Student: The target is a WapI family immunity protein from Lachnospiraceae.

Target sequence: MDNKLELNLDGTLVTLQIEDYKKRDWCNCTMRVHSDFISYDLCDDETFESDEIDIMITWFKKLLSGDIEEIEELEFTEPFVEFQLYPATEDCDVSADWRFCLWYDEETRKQVFTNNYLILDMDRDDIEMLVKYLESLSD

Starting binder: RLSPRELASLAAKENGRLDFSFEPRDNKGKALLISIADDEERGVIIVIVRVYDVDTGELTVYEFTLPQ

Computed backbone of the complex, before any changes:
């Protein structure tokens, strides 16, 4: 049973595992980002609401189909990830940034914002794999 | 509000680096780590851009300032 997403984004391995989507509330997510450059884990944390996942699917499908004319941003209630969607131009096919808001805390657990953004580029195939995974959550 | 890429591009421009762009088309195949910090003593925002080229393994580091 394939219940996680695995992407290779320009040599960085990103895994995403979403649980509890069908509860229609907060989803428990495990996310790992690993390369020779950086390693980051977010484990069993309520990263997305289920309706935020629905919004994600809608916007990424619009991006893939050419229904987006301007650069768009996807932000979430929890500030752990963001996406920026780039519509196709004359010269370039669609793409997206997956932005990871990295933080650490030597003293406390209050991790509302970070000022460190890891940005990984997603091409059309990466976006299609993400959408396929997210759509599978309702199976 | 400026995305981290837009902020990095603005910071490069404000620091006289008009030849630098951190837009997706100009940095395809690269991972970016953009760090933003306030420097109260200097009255500036420090923007550090780390560009990792996945094909060569090369890491390039830029440091820029913006006025607060």
């Amino acid at each position: 049973m394939d219940n996680k997403l695995e992407l290779n984004l320009d040599g960085t391995l990103v895994t995403l595992q979403i649980e509890d989507y069908k509860k229609r509330d907060w989803c428990n997510c495990t996310m790992r980002v690993h390369s020779d450059f950086i390693s980051y884990d977010l484990c069993d944390d309520e990263t997305f609401e289920s309706d935020e996942i629905d919004i994600m699917i809608t916007w990424f499908k619009k991006l893939l189909s050419g229904d987006i004319e301007e650069i768009e941003e996807l932000e979430f209630t929890e500030p752990f990830v963001e996406f920026q969607l780039y519509p196709a131009t004359e010269d370039c096919d669609v793409s997206a940034d997956w932005r990871f808001c990295l933080w650490y805390d030597e003293e406390t657990r209050k991790q509302v914002f970070t000022n460190n953004y890891l940005i990984l580029d997603m091409d059309r195939d990466d976006i299609e794999m993400l959408v396929k995974y997210l759509e599978s959550l309702s199976d | 509000r400026l995305s981290p890429r837009e902020l990095a591009s603005l910071a490069a421009k404000e620091n006289g680096r008009l030849d630098f762009s951190f837009e997706p088309r100009d940095n395809k195949g690269k991972a970016l780590l953009i760090s933003i910090a306030d420097d109260e003593e200097r009255g500036v925002i420090i923007v550090i851009v780390r560009v990792y080229d996945v094909d060569t393994g090369e890491l390039t580091v830029y440091e820029f300032t913006l006025p607060q």

Tutor: All structures and effects here come from comparing predictions, not from measurements.

Student: The starting binder is our baseline, and the first candidate makes three replacements in it: R25N, L33Y and S35Y. Arg25 touches target Cys92, Leu33 rests on target Phe37, Asn116 and Leu118, and Ser35 hydrogen-bonds to that same Asn116. What happens?

Tutor: Computed binding goes down sharply. The binder shifts, with Asn25 still on Cys92, Tyr33 trading Leu118 for target Ile38 and Leu102, and Tyr35 losing the serine's hydrogen bond. Two large rings may crowd the strand, though no single replacement can be blamed.

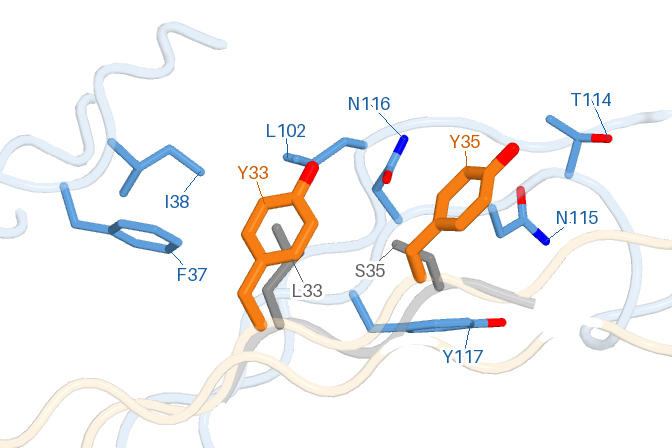
L33Y and S35Y, with old side chains gray, new ones orange, and target residues including Phe37, Leu102 and Asn116 blue. Only one of the repeated predictions is pictured each time, with dashes for its possible hydrogen bonds; the text follows the consensus of the predictions, so the two can differ.

Student: What about L32V? Leu32, in the binder's first strand, forms a backbone hydrogen bond with target Ile119.

Tutor: It is expected to hurt. Valine keeps that bond, so the contacts don't explain the loss.

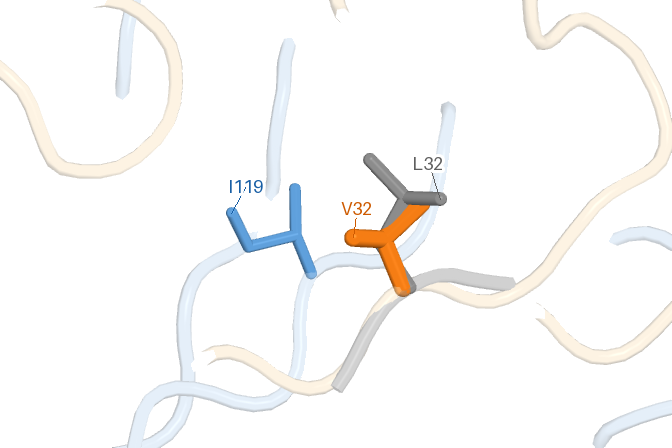
L32V beside target Ile119.

Student: Arg5, in the binder's helix, lies against target Asp97 and Ile119 and forms a salt bridge with the aspartate. How does R5V fare?

Tutor: Computed binding falls a long way. Valine only grazes Ile119, and although binder Pro24 now meets Asp97, the salt bridge is gone. The site probably needs arginine's reach and charge.

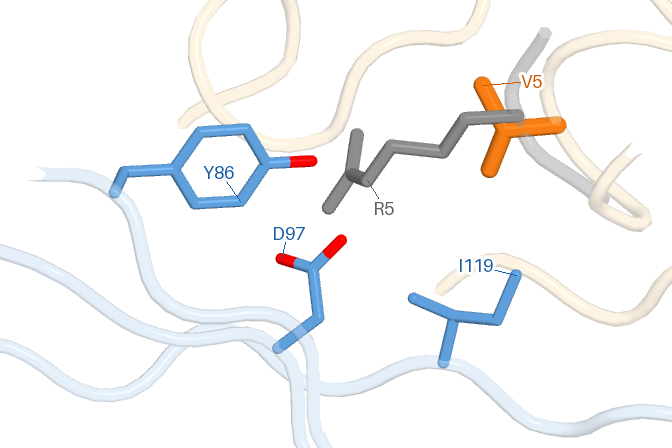
R5V with target Tyr86, Asp97 and Ile119.

Student: And R5Q, putting a neutral polar side chain in place of that salt bridge?

Tutor: That is expected to hurt badly too. The binder has no reliable placement, but both results suggest that pairing with the negative target Asp97 matters.

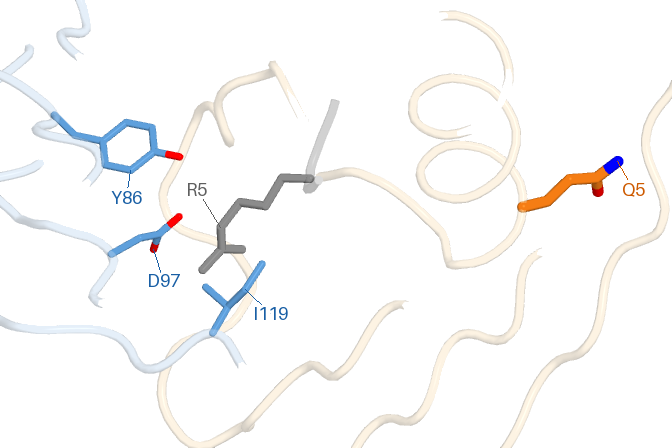
R5Q overlaid on the baseline pose, near target Asp97 and Ile119.

Student: A37S changes a first-strand alanine with no consistent target contact. Does it matter?

Tutor: Computed binding stays about level, so the baseline stands. Serine finds no steady partner either, though binder Arg25 gains a hydrogen bond to the backbone of target Asp93.

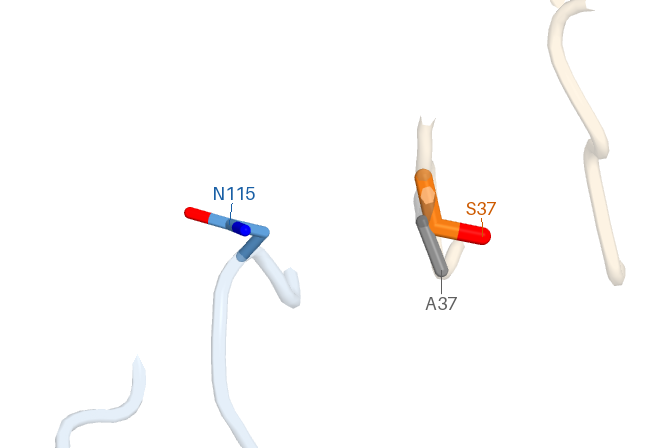
A37S near target Asn115.

Student: Next come P4A, K30E and I34R. Pro4, in the helix, sits against target Arg99 and Tyr117, and Lys30 brushes target Asp10. Ile34 pairs backbones with Tyr117 and touches target Ile119.

Tutor: Together they are expected to hurt greatly, and no dependable complex emerges. Glutamate might repel Asp10, or arginine might suit the nonpolar Ile119 poorly, but neither effect can be separated from losing proline.

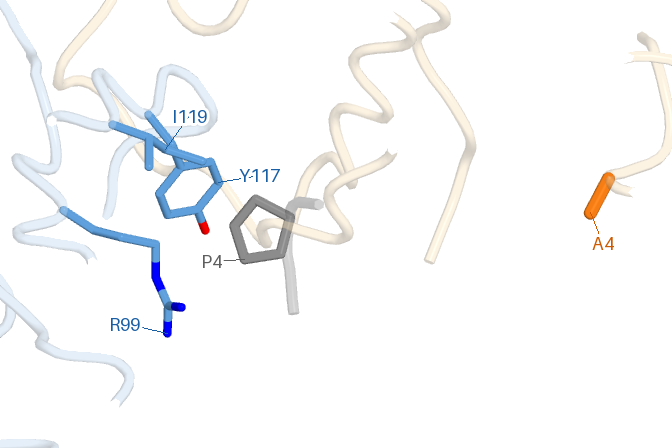
P4A superimposed on the baseline pose, with target Arg99 and Tyr117.

Student: How about A31V, I36L and V54L? Ala31 grazes target Ile119 and Leu120. Ile36 bonds to the backbone of target Asn115 and leans on target Tyr117, while Val54, in a loop, meets target Asp10.

Tutor: Computed binding drops steeply. Val31 reaches target Leu118, but Leu36 keeps only the backbone bond and Leu54 merely skims the surface. Poorer packing against Tyr117 may contribute.

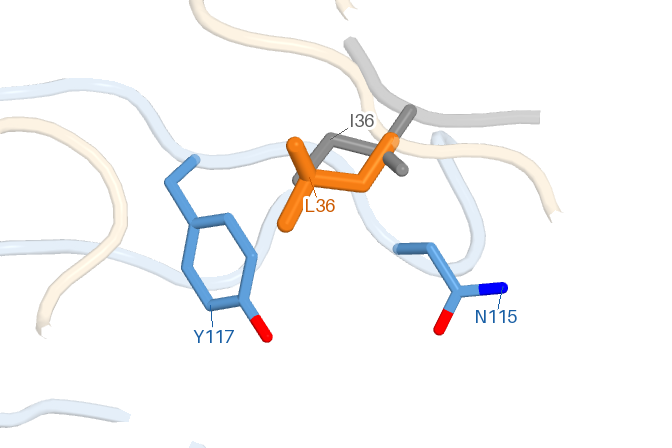
I36L with target Asn115 and Tyr117.

Student: Another candidate combines G29H, L33M and V54N. The binder's loop residue Gly29 just reaches target Asp10, Val54 rests on it, and Leu33 covers target Phe37, Asn116 and Leu118.

Tutor: This set is expected to hurt severely. The binder's position is too uncertain to read contacts from, so disturbed hydrophobic packing is only a guess.

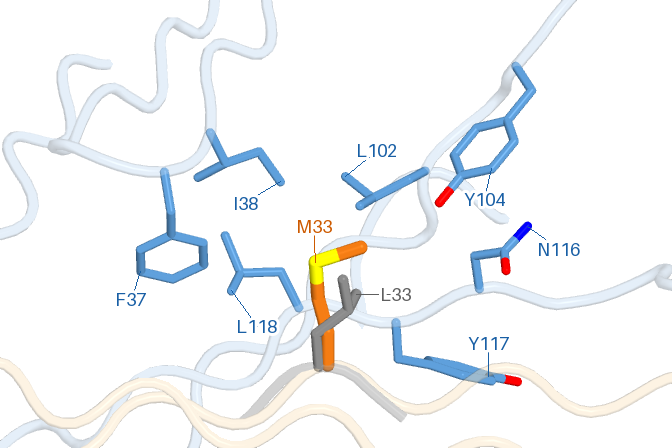
L33M among target Phe37, Ile38, Asn116 and Leu118.

Student: What of K30E, I34L and L59A? Lys30 lies by target Asp10, Ile34 by target Tyr117 and Ile119, and Leu59, in the binder's third strand, on target Phe37.

Tutor: Computed binding goes far down, with no trustworthy pose. Shortening Leu59 could uncover Phe37, and charge repulsion at Asp10 is again possible.

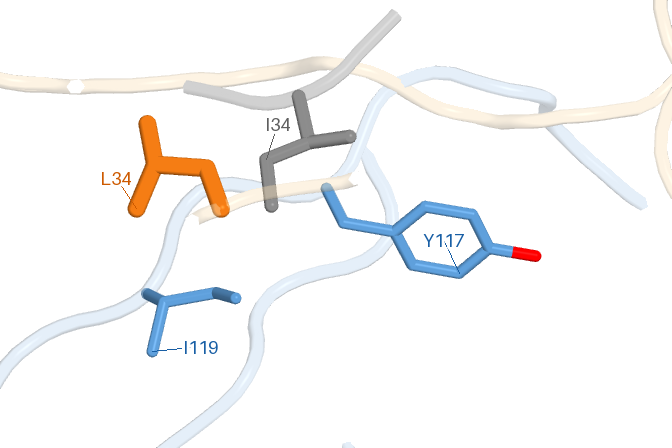
I34L laid over the baseline pose, beside target Tyr117 and Ile119.

Student: Suppose L33Y comes alone, at the leucine touching target Phe37, Asn116 and Leu118?

Tutor: By itself it is expected to hurt a great deal. The binder cannot be placed with confidence. Tyrosine's rigid ring and polar hydroxyl probably fit badly where leucine nestles among nonpolar side chains.

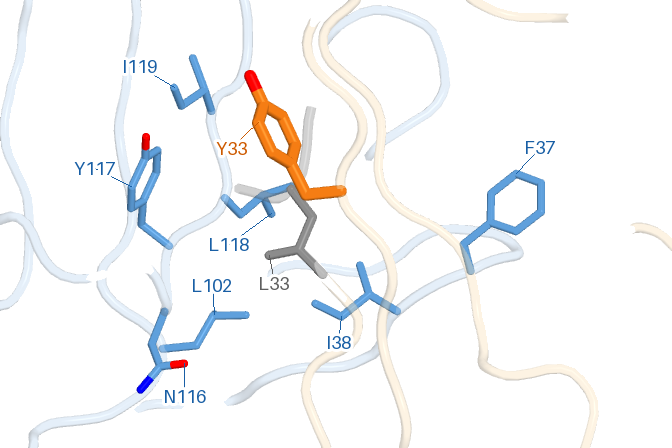
L33Y with target Phe37, Asn116 and Leu118.

Student: Pro24, in a binder loop, rests against target Tyr86. What does P24R do?

Tutor: It sends computed binding down heavily and leaves the pose unresolved. Proline often stacks well on aromatic rings and stiffens loops, and a flexible arginine may give up both benefits.

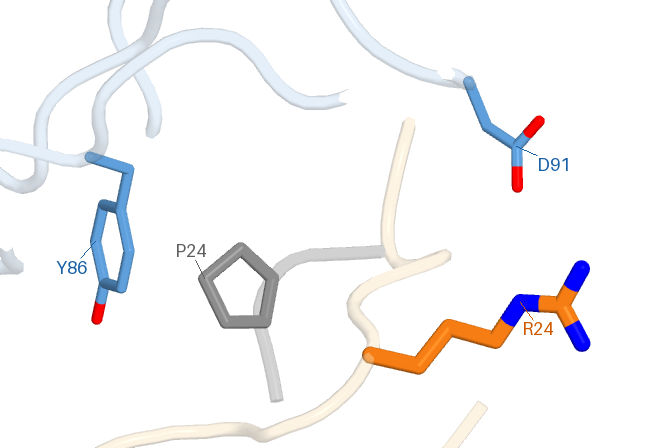
P24R overlaid on the baseline pose, near target Tyr86 and Asp91.

Student: Now take I34V, A37R and Y52K. Ile34 contacts target Tyr117 and Ile119, Ala37 has no regular partner, and Tyr52, in the binder's second strand, lies on target Phe37.

Tutor: Little change is expected, and they aren't kept. Val34 holds its backbone bond but leaves Ile119, Arg37 reaches target Val112, and Lys52 still meets Phe37, now joined by binder Ala31. Gains and losses may cancel.

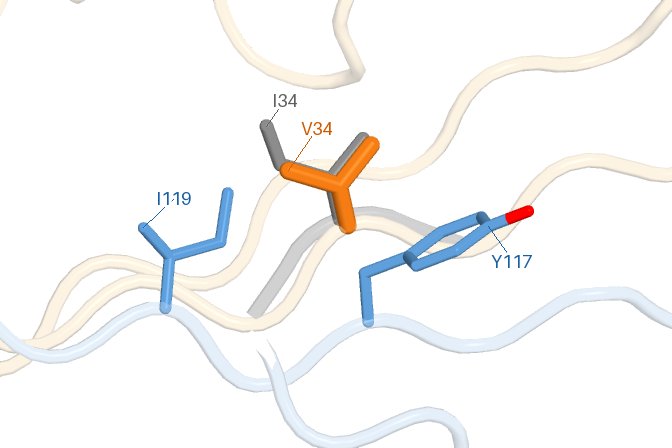
I34V beside target Tyr117 and Ile119.

Student: And A37L, a larger nonpolar group at that unengaged alanine?

Tutor: Computed binding is essentially unchanged, so alanine stays. Leucine makes no lasting contact, which suggests a position on the fringe of the interface.

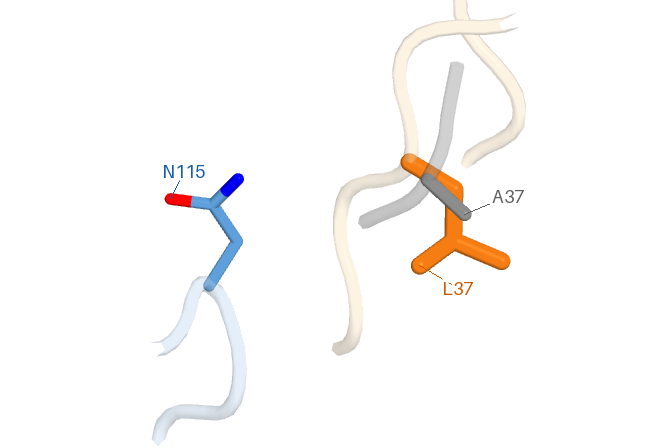
A37L near target Asn115.

Student: What about S35T, A37Q and Y52V? Ser35 hydrogen-bonds to target Asn116, Ala37 is free, and Tyr52 touches target Phe37.

Tutor: The combination is expected to hurt. Thr35 keeps the bond and Gln37 reaches target Thr114. Val52 still touches Phe37, but binder Leu33 and Leu59 both lose that ring, which may explain the decline.

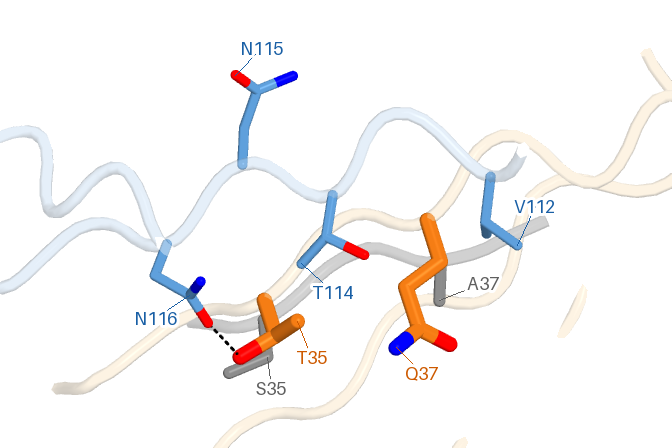
S35T and A37Q with target Val112, Thr114, Asn115 and Asn116.

Student: S35L, I36T and A37S alter consecutive residues. Ser35 bonds to target Asn116, Ile36 engages target Asn115 and Tyr117, and Ala37 has no steady contact.

Tutor: There is a large fall in computed binding, and no convincing arrangement. Leucine cannot make serine's side-chain hydrogen bond, and threonine offers Tyr117 less nonpolar surface. Either could matter.

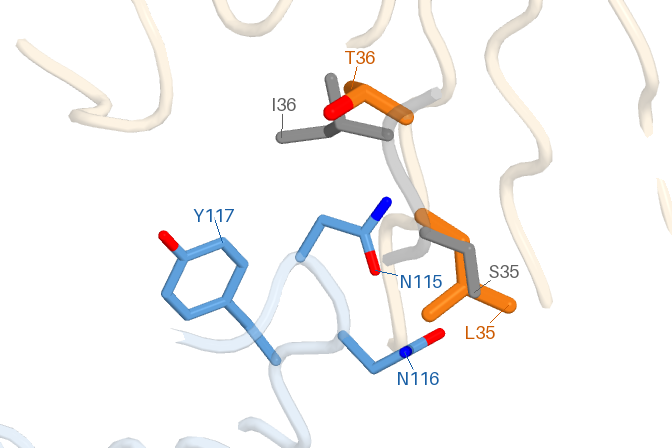
I36T and S35L superimposed on the baseline pose, with target Asn115, Asn116 and Tyr117.

Student: How do K30R, L32Q and I34K fare? Lys30 skims target Asp10, Leu32 pairs backbones with target Ile119, and Ile34 touches Ile119 while pairing with target Tyr117.

Tutor: They are expected to hurt substantially. With the pose uncertain, I can only infer that polar side chains are unwelcome around Ile119.

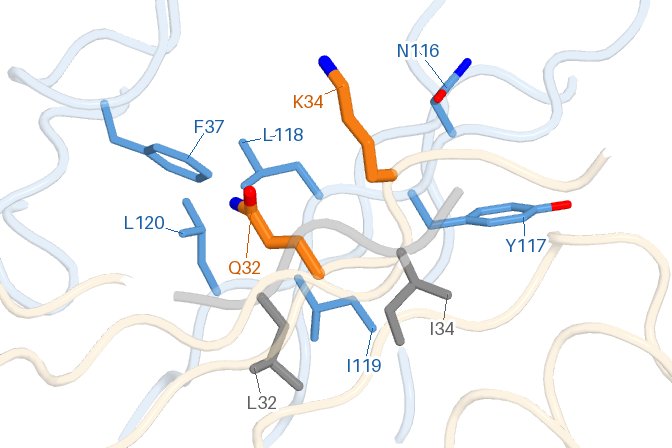
I34K and L32Q laid over the baseline pose, near target Tyr117, Leu118 and Ile119.

Student: What does A31I do? That first-strand alanine makes only glancing contact with target Ile119 and Leu120.

Tutor: Computed binding goes up, and this becomes the baseline. Ile31 packs against target Phe37 and Leu120, probably filling hydrophobic space that alanine leaves open. Binder Leu33 also gains target Tyr117 and binder Tyr52 gains target Asp36, while binder Val54 leaves target Asp10.

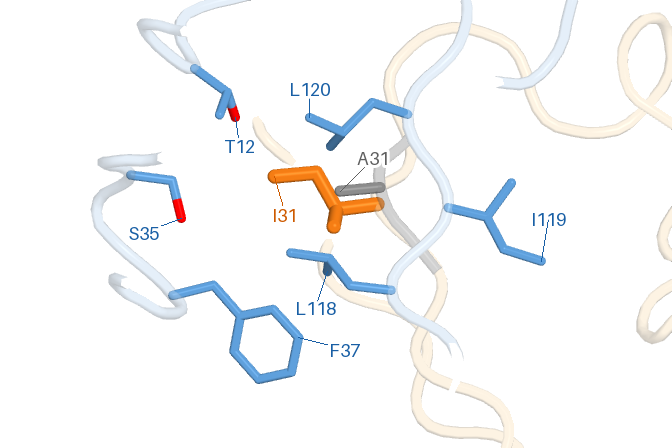
A31I among target Phe37, Leu118, Ile119 and Leu120.

Student: On top of A31I come F20E, I34V and Y52K. Phe20, in a loop, has no stable target contact. Ile34 meets target Tyr117 and Ile119, and Tyr52 meets target Asp36 and Phe37.

Tutor: They are expected to help, and all are kept. Glu20 finds no steady partner, Val34 retains its backbone bond, and Lys52 stays on Phe37. Binder Leu32 takes over the packing on Ile119, binder Leu33 trades target Asn116 and Tyr117 for Ile38, and binder Val54 regains target Asp10. The strand may settle more comfortably, but no replacement earns the credit alone.

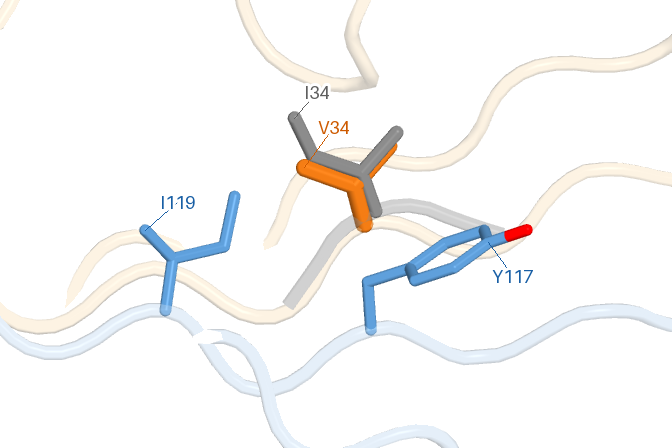
I34V with target Tyr117 and Ile119.

Student: Which design comes out best overall?

Tutor: That one, carrying F20E, A31I, I34V and Y52K. Its computed binding exceeds the starting binder's, and its interface is confidently predicted.

Final binder: RLSPRELASLAAKENGRLDESFEPRDNKGKILLVSIADDEERGVIIVIVRVKDVDTGELTVYEFTLPQ

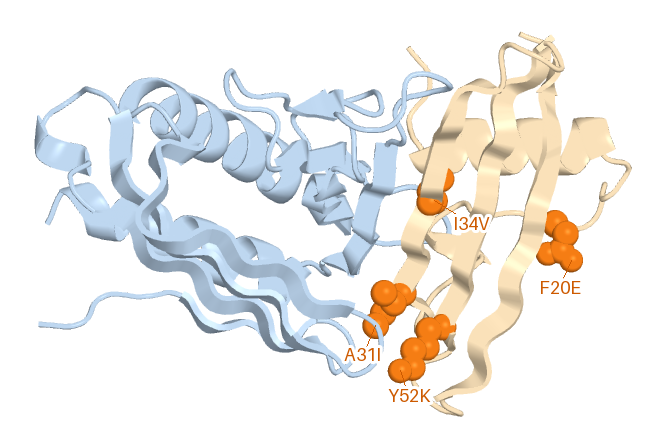
The final complex, with the target pale blue, the binder pale orange, and the F20E, A31I, I34V and Y52K side chains as orange spheres.

Student: So what does this target want from a binder?

Tutor: The predictions favor a strand whose positions 32, 34 and 36 pair backbones with target Ile119, Tyr117 and Asn115. The preferred side chains are nonpolar: leucine at 32, isoleucine or valine at 34, and isoleucine at 36. Between them, a small polar Ser35 hydrogen-bonds to target Asn116.

They also favor surrounding target Phe37 with binder Ile31, Leu33 and Leu59, plus tyrosine or lysine at 52. Beyond the sheet, they favor keeping Arg5 for its salt bridge to target Asp97 and Pro24 against target Tyr86. The final binder also sets Pro4 on target Arg99 and Tyr117, and Arg1 among target Glu73, Glu75 and Glu82, though neither is tested alone.

Binder position 37 appears tolerant. The changes to avoid, by these predictions, are removing Arg5's charge, putting arginine at 24, shortening Leu32, placing tyrosine at 33 and, less certainly, making positions 32, 34 or 36 polar.